Mutating a nanobody against a Bacillota UPF0102 protein

The binder covers a patch of its target, the Bacillota UPF0102 protein GCM10010885_00530, where a helix meets a beta strand. The patch mixes hydrophobic side chains, charged groups and exposed backbone. The binder is a nanobody of 113 residues with three variable loops, CDR1, CDR2 and CDR3. All structures and changes in binding described here come from computation, not experiment.

Target sequence: MRANRTDIGRLGEQFAAEYVERCLGWRVVARNWRTRRGELDLVALDGETLVMVEVRTRQTDRYGTPEESVDARKVNRLLRVARQFVAQTPGFAAAEVRFDLIAVDVADGMVGQFRHVRRITDDVAW

Starting nanobody: DVQLQASGGGSVQAGGSLRLSCVASQNIEELIVMGWYRQVPGSQRERVALILFSSSIVAGSVEGRFTISRDNAKNSIYLQMNNLKPEDSAVYYCRAHTEGNYWGQGTQVTVSS

In silico complex, binder last:
Amino acid sequence: MRANRTDIGRLGEQFAAEYVERCLGWRVVARNWRTRRGELDLVALDGETLVMVEVRTRQTDRYGTPEESVDARKVNRLLRVARQFVAQTPGFAAAEVRFDLIAVDVADGMVGQFRHVRRITDDVAW
Amino acid sequence: DVQLQASGGGSVQAGGSLRLSCVASQNIEELIVMGWYRQVPGSQRERVALILFSSSIVAGSVEGRFTISRDNAKNSIYLQMNNLKPEDSAVYYCRAHTEGNYWGQGTQVTVSS
Repeated sequence: MRANRTDIGRLGEQFAAEYVERCLGWRVVARNWRTRRGELDLVALDGETLVMVEVRTRQTDRYGTPEESVDARKVNRLLRVARQFVAQTPGFAAAEVRFDLIAVDVADGMVGQFRHVRRITDDVAW
Repeated sequence: DVQLQASGGGSVQAGGSLRLSCVASQNIEELIVMGWYRQVPGSQRERVALILFSSSIVAGSVEGRFTISRDNAKNSIYLQMNNLKPEDSAVYYCRAHTEGNYWGQGTQVTVSS
């Protein structure tokens, strides 16, 4: 059964949250955390590591690889918002932080494929 | 690697029913997106149904007639096909998507008028 109204961005974010919790065993601690500087789509704990998950969603029924890169300006903005999250959220001041991408392809109101790219900022100082 | 075995195809008169089965070689709970596709000669495979966690969808052309379901204990997904029409005739394939795409062997469905 398909809902009467579809926001593909929200479908992608809902999938990413369920995927990290159900399939990876991570604990989601925030969704759509916003400041004046920007937004963190999904924040989760993989053990003691705080993972900031960028979620990208596109509408396509083609079989292909979702986008897997994030440019330097986006990375810098993500770093600033993530530091703000850690500073403002009790219990995370000393957390190890990692940035991941989940790229999601949606067709007909349902996720058809996805790709999880780990450590998209490995070469960037935290 | 994931192996998928599809079965349950056959010949049926229009208005009839068939149930397709797809058995996975590993724990189906670890397979994230699963579904059924169909193909007629000369065309690309078309999506018929998907199942993901507790949600499912079928293509508009089969809505109300086809249902996808999952049985974790039997490591299987099913496609219940009711009120079959000649245009449903095709080779049906099951698919699993986790780190890659895995396809079963096709099973032929033939619906005669």

Residues are numbered sequentially along each chain, without an antibody numbering scheme. The target's helix presents Phe15, Glu18, Tyr19, Arg22 and Cys23, and its strand presents Met110 through Phe114, with His116 and Arg118 farther along. Every mutation is in the binder. Each variant is built on and compared with the template, the best design so far, which is initially the starting nanobody.

What happens to affinity for the target when p.Ile32Leu/p.Ser56Thr is introduced into the binder?

Result: Predicted affinity falls sharply. In the template, Ile32 of CDR1 rests against the target's Phe15, Tyr19, Cys23 and Phe114, bridging helix and strand, while Ser56 of CDR2 only grazes target Met110. The variant cannot be placed reliably on the target. Leucine branches farther from the backbone than isoleucine and may fit this spot poorly, but the two mutations are not separated.

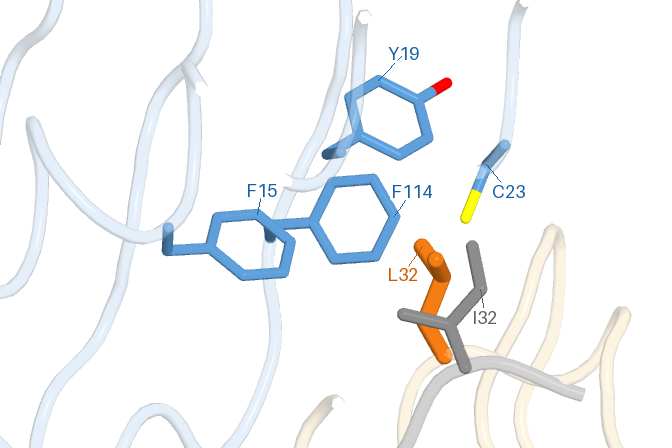
The p.Ile32Leu mutation is laid onto the template's pose, with the old side chain gray, the new one orange, and target Phe15, Tyr19, Cys23 and Phe114 blue. Each close-up shows one of several predicted models, with close polar atoms joined by dashes; only those that persist from model to model count as bonds in the text.

Is p.Val33Ile an upgrade?

Result: Yes, a predicted upgrade. Val33 of CDR1 touches only the target's Gly112, whereas isoleucine reaches Val111 as well. The binder's Leu52 gives up its own contact with that valine. One extra carbon probably covers the strand better while preserving the branched shape. This variant becomes the template.

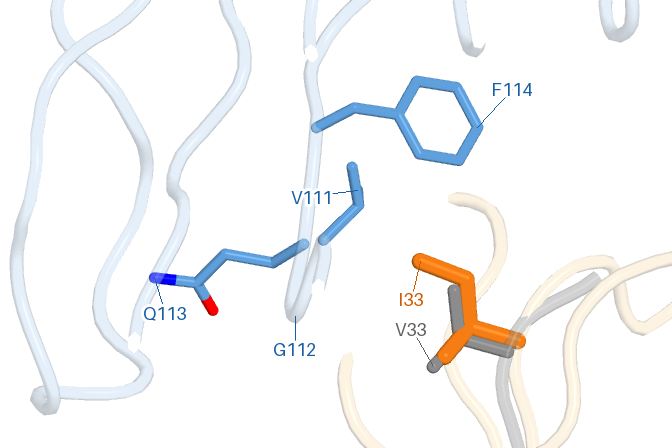
The p.Val33Ile mutation is shown beside target residues Val111 through Phe114.

Is binding gained or reduced with p.Ile33Phe/p.Leu52Lys?

Result: Greatly reduced, by prediction. The template's Ile33 lies on target Val111 and Gly112, and Leu52 of CDR2 lies on target Phe15. No dependable binding pose emerges after the change. A rigid ring may crowd the strand, and a lysine charge may be unwelcome beside phenylalanine. Either could be responsible.

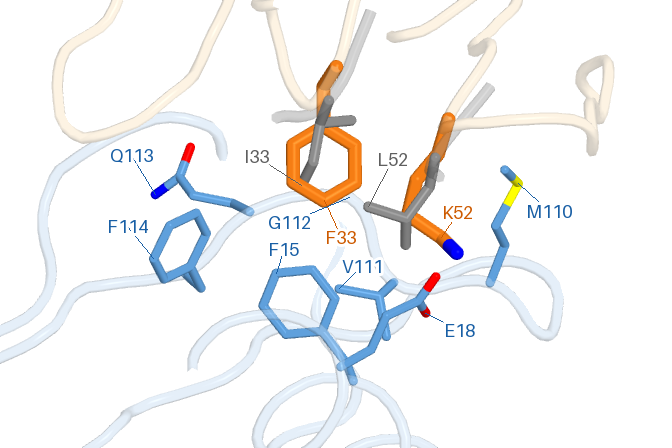
The p.Ile33Phe/p.Leu52Lys mutations appear with target Phe15, Glu18 and Met110 through Phe114.

What happens to affinity with p.Phe53Asn?

Result: Computed affinity drops steeply. Phe53 of CDR2 spreads across the target's helix, touching Phe15, Glu18, Arg22 and Cys23. With asparagine there, the binder's position becomes uncertain. Even charged residues such as glutamate and arginine have nonpolar stems, and a short polar amide is probably a poor cover for them.

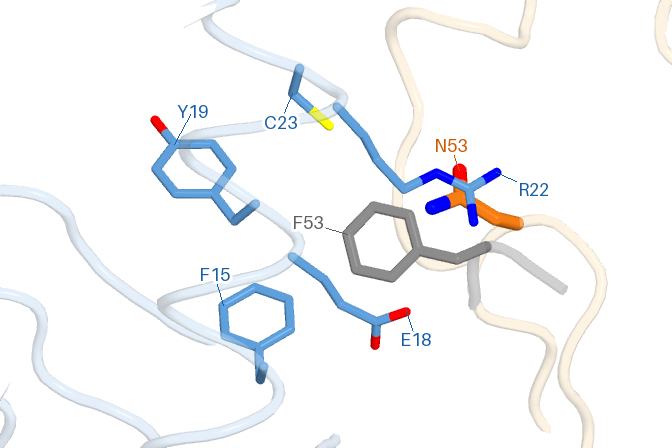
The p.Phe53Asn mutation is laid onto the template's pose near target Phe15, Glu18, Tyr19, Arg22 and Cys23.

Is p.Ile32Gly/p.Phe53Leu an upgrade?

Result: No, a large predicted downgrade. Both original side chains touch the target's Phe15 and Cys23, and the variant has no convincing pose. Glycine removes one side chain altogether and makes the loop more flexible, while leucine shrinks the other. Together they may leave too little against the helix, although this says little about either mutation alone.

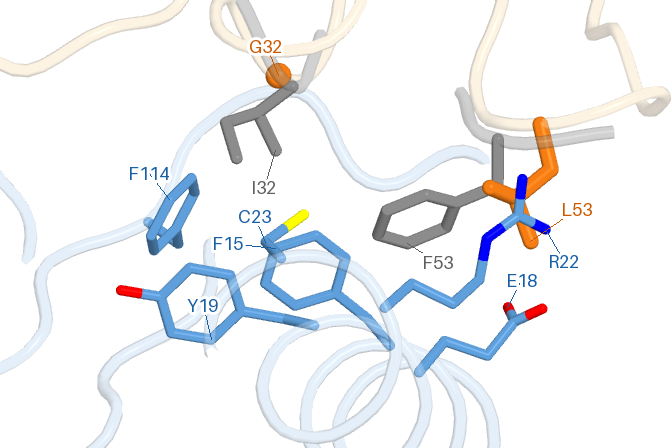
The p.Ile32Gly/p.Phe53Leu mutations are overlaid on the template's pose beside target Phe15, Tyr19, Arg22, Cys23 and Phe114.

Is binding gained or reduced with p.Ile32Leu/p.Asn101Arg?

Result: Predicted binding is much reduced. The mutations replace Ile32 between the target's helix and strand, and Asn101 of CDR3, which hydrogen-bonds to the backbone of target Tyr63. Again no reliable pose is found. Leu32 has now fared badly with two different partners, which casts suspicion on it, but a long, charged arginine could also be disruptive.

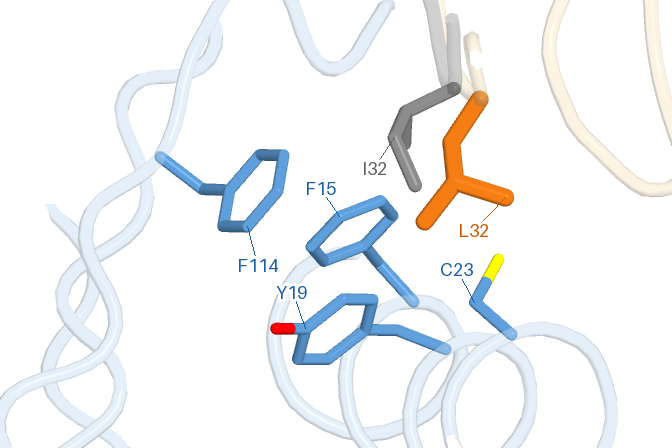
The p.Ile32Leu mutation is set on the template's pose among target Phe15, Tyr19, Cys23 and Phe114.

What happens to affinity when p.His97Ile is introduced?

Result: Modelled affinity falls a long way. His97 of CDR3 leans on the target's Gln113 and Phe114 and hydrogen-bonds to the backbone of Phe114. The isoleucine variant finds no well-defined position. Its side chain cannot form hydrogen bonds, so this stretch of strand appears to need a polar partner.

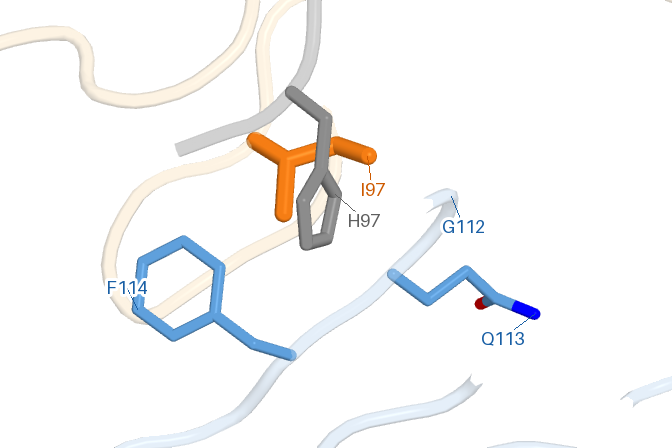
The p.His97Ile mutation is shown against target Gly112, Gln113 and Phe114.

Is p.Phe53Tyr/p.Ile57Val an upgrade?

Result: No, it is predicted to be a severe downgrade. Tyrosine adds a hydroxyl to the ring covering the target's helix, and valine trims a carbon from the CDR2 residue touching target Met110. Both look conservative, yet the complex can no longer be modelled with confidence. The template's contacts do not reveal why.

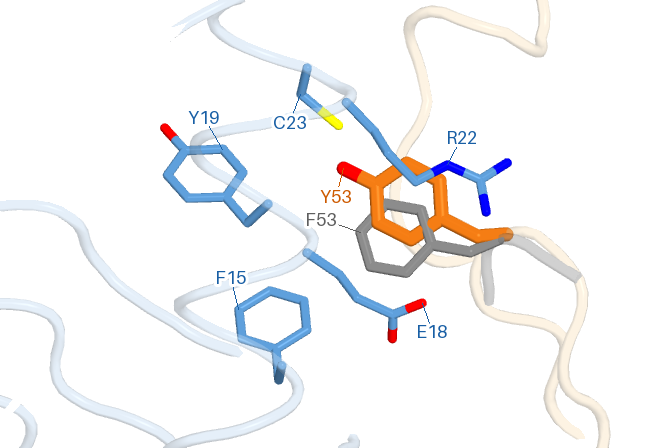
The p.Phe53Tyr mutation is overlaid on the template's pose with target Phe15, Glu18, Tyr19, Arg22 and Cys23.

Is binding gained or reduced with p.Ile57Trp/p.Asn101Met?

Result: Reduced, in the prediction. Trp57 keeps the contact with target Met110, and also touches target Asp108 and hydrogen-bonds to its backbone. The binder's Glu99 gains a salt bridge to target Arg118. However, Met101 loses the hydrogen bond to the target's Tyr63 and merely brushes Gln113, while binder Ile33 leaves Gly112. The new contacts apparently do not make up for those lost.

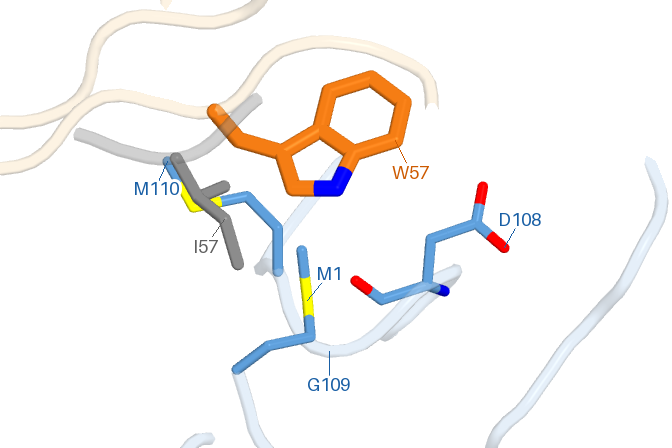
The p.Ile57Trp mutation appears near target Asp108, Gly109 and Met110.

What happens to affinity with p.Leu50Phe/p.Ile57Phe?

Result: Predicted affinity falls. Both CDR2 positions touch target Met110 before and after. In CDR3, Glu99 gains bonds to the target's Tyr19 and Arg118, and Asn101 gains one to its Gln113. Binder Ile33, though, loses both Val111 and Gly112. The two rings may prop the binder away from that part of the strand.

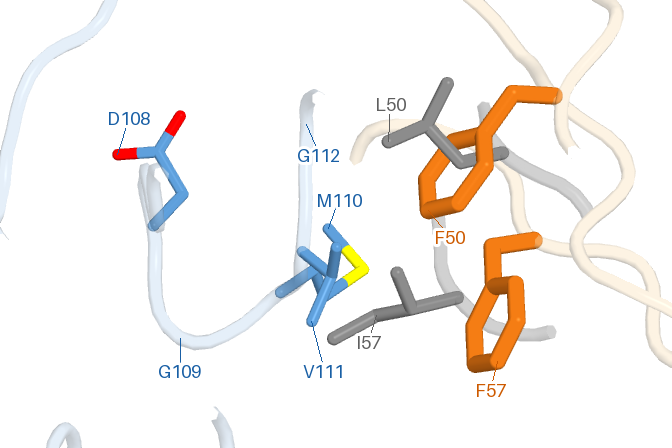
The p.Leu50Phe/p.Ile57Phe mutations are drawn alongside target Asp108 through Gly112.

Is p.Glu30Tyr/p.Ile32Ala an upgrade?

Result: Yes, a large predicted upgrade. Glu30 of CDR1 has no lasting contact, and tyrosine there lightly touches the target's Arg22 and Cys23. Ala32 gives up target Cys23 but still meets Phe15, Tyr19 and Phe114. Binder Ile33 now reaches target Phe15 and Glu99 pairs with Arg118, although framework Trp103 leaves Tyr63. A methyl group may let CDR1 settle closer while keeping packing that glycine cannot offer, but neither mutation can be credited alone. Both enter the template.

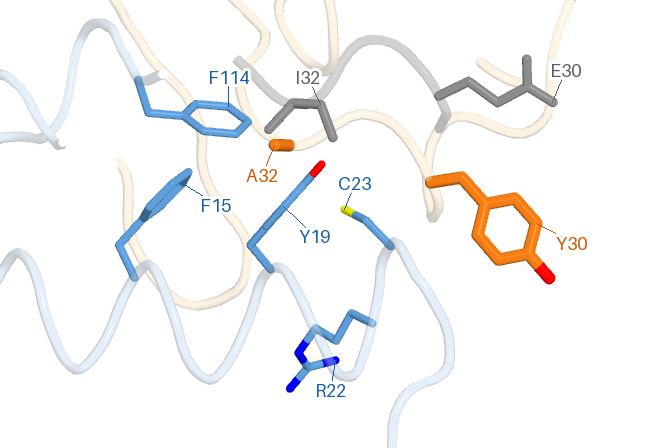
The p.Glu30Tyr/p.Ile32Ala mutations are shown with target Phe15, Tyr19, Arg22, Cys23 and Phe114.

Is binding gained or reduced with p.Leu52Ala/p.His97Asn?

Result: Gained, according to the model. Leu52 touches the target's Phe15, Met110 and Val111 in this template, while alanine only skims Met110. Asn97 lets go of target Gln113 but keeps the contact and backbone hydrogen bond with Phe114, as a polar amide can. Binder Ile33 trades Gly112 for Gln113, Leu50 reaches Gly112, Ser55 meets Met110, and Arg95 loses its hydrogen bond to the Gly112 backbone. The smaller pair may allow a better fit along the strand. Both mutations are carried forward.

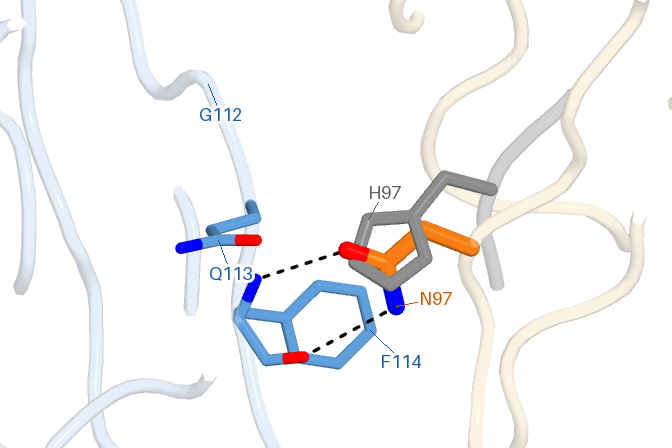
The p.His97Asn mutation sits beside target Gly112, Gln113 and Phe114.

What happens to affinity when p.Glu99Gly/p.Gly100Arg is introduced?

Result: Expected affinity declines. The CDR3 salt bridge from Glu99 to target Arg118 disappears, and both new residues only graze the strand around Phe114. Binder Asn97 also loses its hydrogen bond, although Arg95 regains its bond to target Gly112 and Leu50 returns to Met110. Losing the charge pair is a plausible cause, but the arginine could contribute.

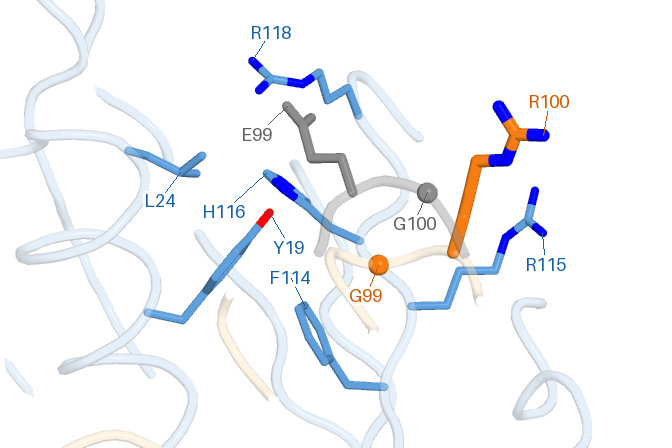
The p.Glu99Gly/p.Gly100Arg mutations are drawn with target Tyr19, Phe114, Arg115, His116 and Arg118.

Is p.Glu99Gly by itself an upgrade?

Result: No, a predicted downgrade. Gly99 forms a backbone-to-backbone hydrogen bond with target His116, and the binder's Ile33, Leu50 and Arg95 pick up contacts on the strand. These do not compensate for removing the glutamate. Since this mutation stands alone, it is good evidence that the salt bridge to target Arg118 is useful, though glycine may also loosen the loop.

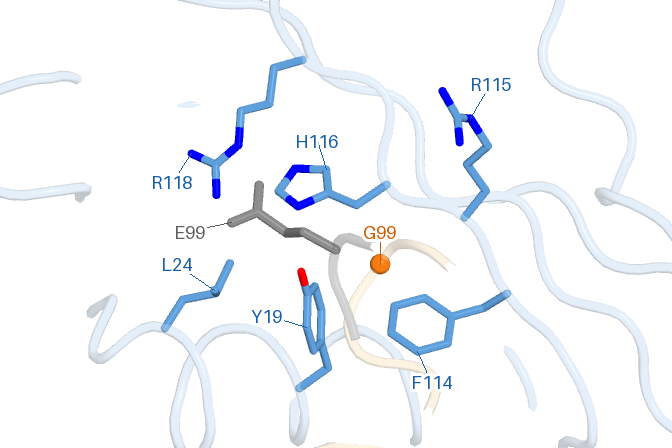
The p.Glu99Gly mutation is shown near target Tyr19, Phe114, His116 and Arg118.

Is binding gained or reduced with p.Phe53Leu?

Result: Neither; predicted binding is about unchanged. Leucine keeps the target's Glu18, Arg22 and Cys23 but loses Phe15 and Tyr19. Binder Ser54 gains a hydrogen bond to Glu18, amid smaller shifts along the strand. A sizeable nonpolar side chain seems sufficient here. That points toward Gly32 in the earlier p.Ile32Gly/p.Phe53Leu variant, although the template has changed since. Phe53 stays.

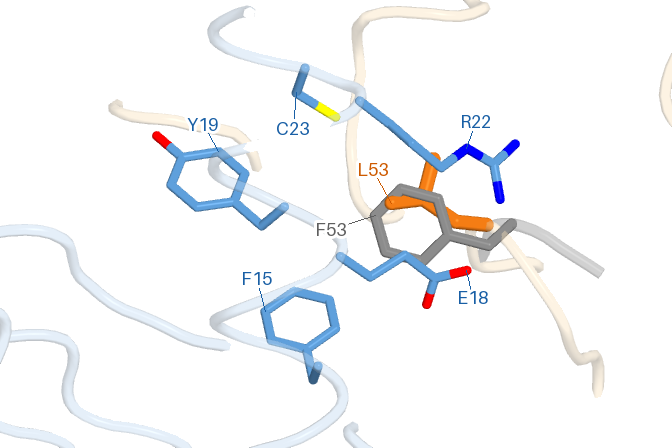
The p.Phe53Leu mutation faces target Phe15, Glu18, Tyr19, Arg22 and Cys23.

What happens to affinity with p.Tyr30Glu/p.Asn97Ser?

Result: Computed affinity goes down. Tyr30 rests on target Cys23 in this template, and glutamate hardly reaches it. Ser97 loses the hydrogen bond to the target's Phe114 backbone and retains only a faint contact. New hydrogen bonds from binder Arg95 and Glu99 do not rescue the variant. Serine is polar but may be too short, though the loss of the tyrosine could matter too.

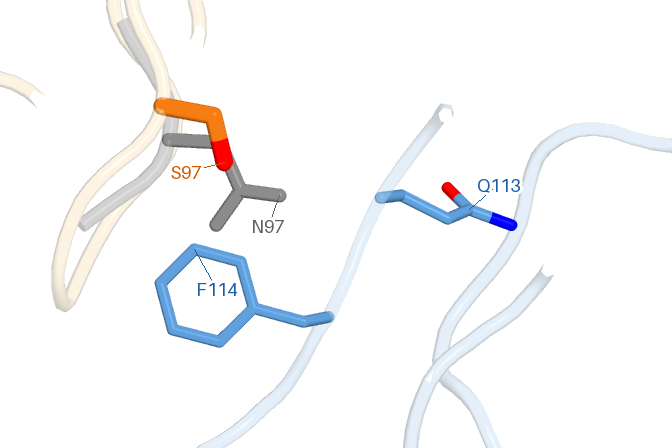
The p.Asn97Ser mutation appears next to target Gln113 and Phe114.

Is p.Gly100Arg by itself an upgrade?

Result: No, more of a predicted sidegrade. Neither glycine nor arginine at this CDR3 position makes a persistent contact with the target, so the added bulk and charge probably face solvent. This supports Gly99 as the main liability in p.Glu99Gly/p.Gly100Arg. The template keeps Gly100.

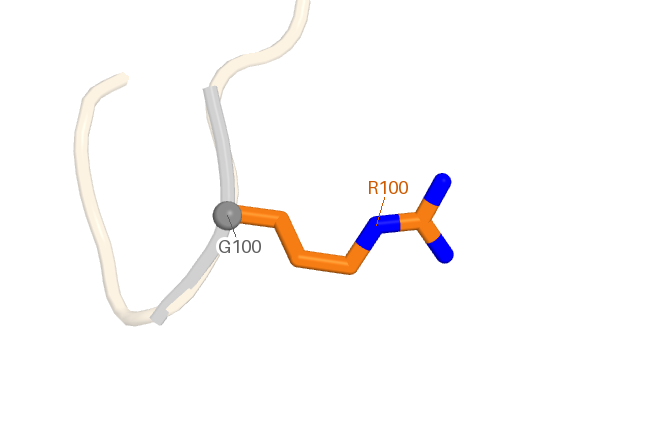
The p.Gly100Arg mutation is shown with no target residue close enough to draw.

Is binding gained or reduced with p.Tyr30Met/p.Ile33Tyr?

Result: Heavily reduced, by prediction. Met30 preserves the contact with target Cys23. Ile33, however, touches the target's Phe15, Val111, Gln113 and Phe114, while tyrosine touches only Gly112. The contacts implicate position 33, where a ring may be too bulky, as the earlier Phe33 variant also suggests. Neither ring is tested alone.

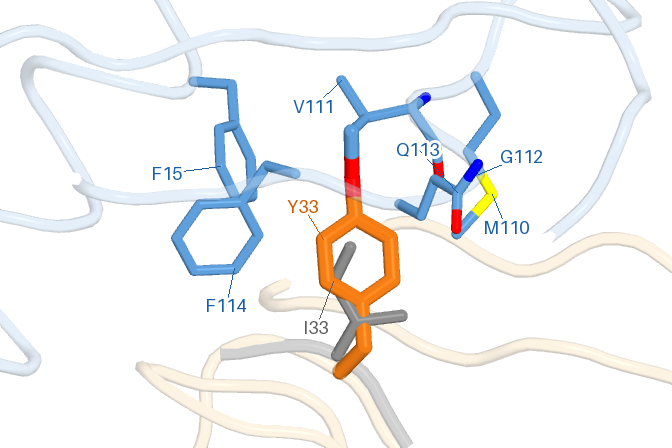
The p.Ile33Tyr mutation is drawn with target Phe15 and Met110 through Phe114.

The best design overall carries p.Glu30Tyr/p.Ile32Ala/p.Val33Ile/p.Leu52Ala/p.His97Asn. It is predicted to bind far better than the starting nanobody, with a confidently modelled interface.

Final nanobody: DVQLQASGGGSVQAGGSLRLSCVASQNIEYLAIMGWYRQVPGSQRERVALIAFSSSIVAGSVEGRFTISRDNAKNSIYLQMNNLKPEDSAVYYCRANTEGNYWGQGTQVTVSS

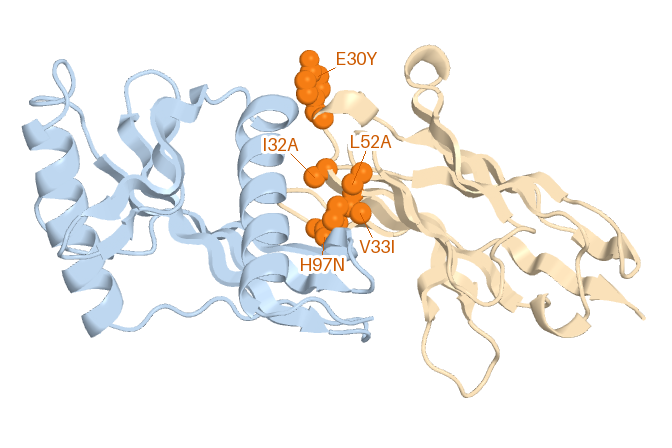
The whole final complex has the target in pale blue, the binder in pale orange, and side chains that differ from the start as orange spheres.

For this target, the predictions favor compact nonpolar side chains where the helix meets the strand. Binder Ala32 sits against the target's Phe15, Tyr19 and Phe114, and Ile33 links Phe15 to the strand. Over the helix, position 53 suits phenylalanine or leucine, and Tyr30 covers target Cys23. Along the strand, binder Leu50, Ser55 and Ile57 meet Gly112 and Met110, while position 52 can be as small as alanine. Framework Trp103 also touches target Tyr63 in the final model.

The predictions also favor two polar anchors in CDR3: a side chain at 97 that can hydrogen-bond to the target's Phe114 backbone, such as asparagine or histidine, and glutamate at 99 to pair with target Arg118. The clearest things to avoid are asparagine at 53, isoleucine at 97 and glycine at 99, each tested alone. Paired mutations add less certain warnings against leucine or glycine at 32, aromatic rings at 33, 50 and 57, tyrosine at 53 and serine at 97. Across these models, a close fit to helix and strand appears to matter more than added bulk.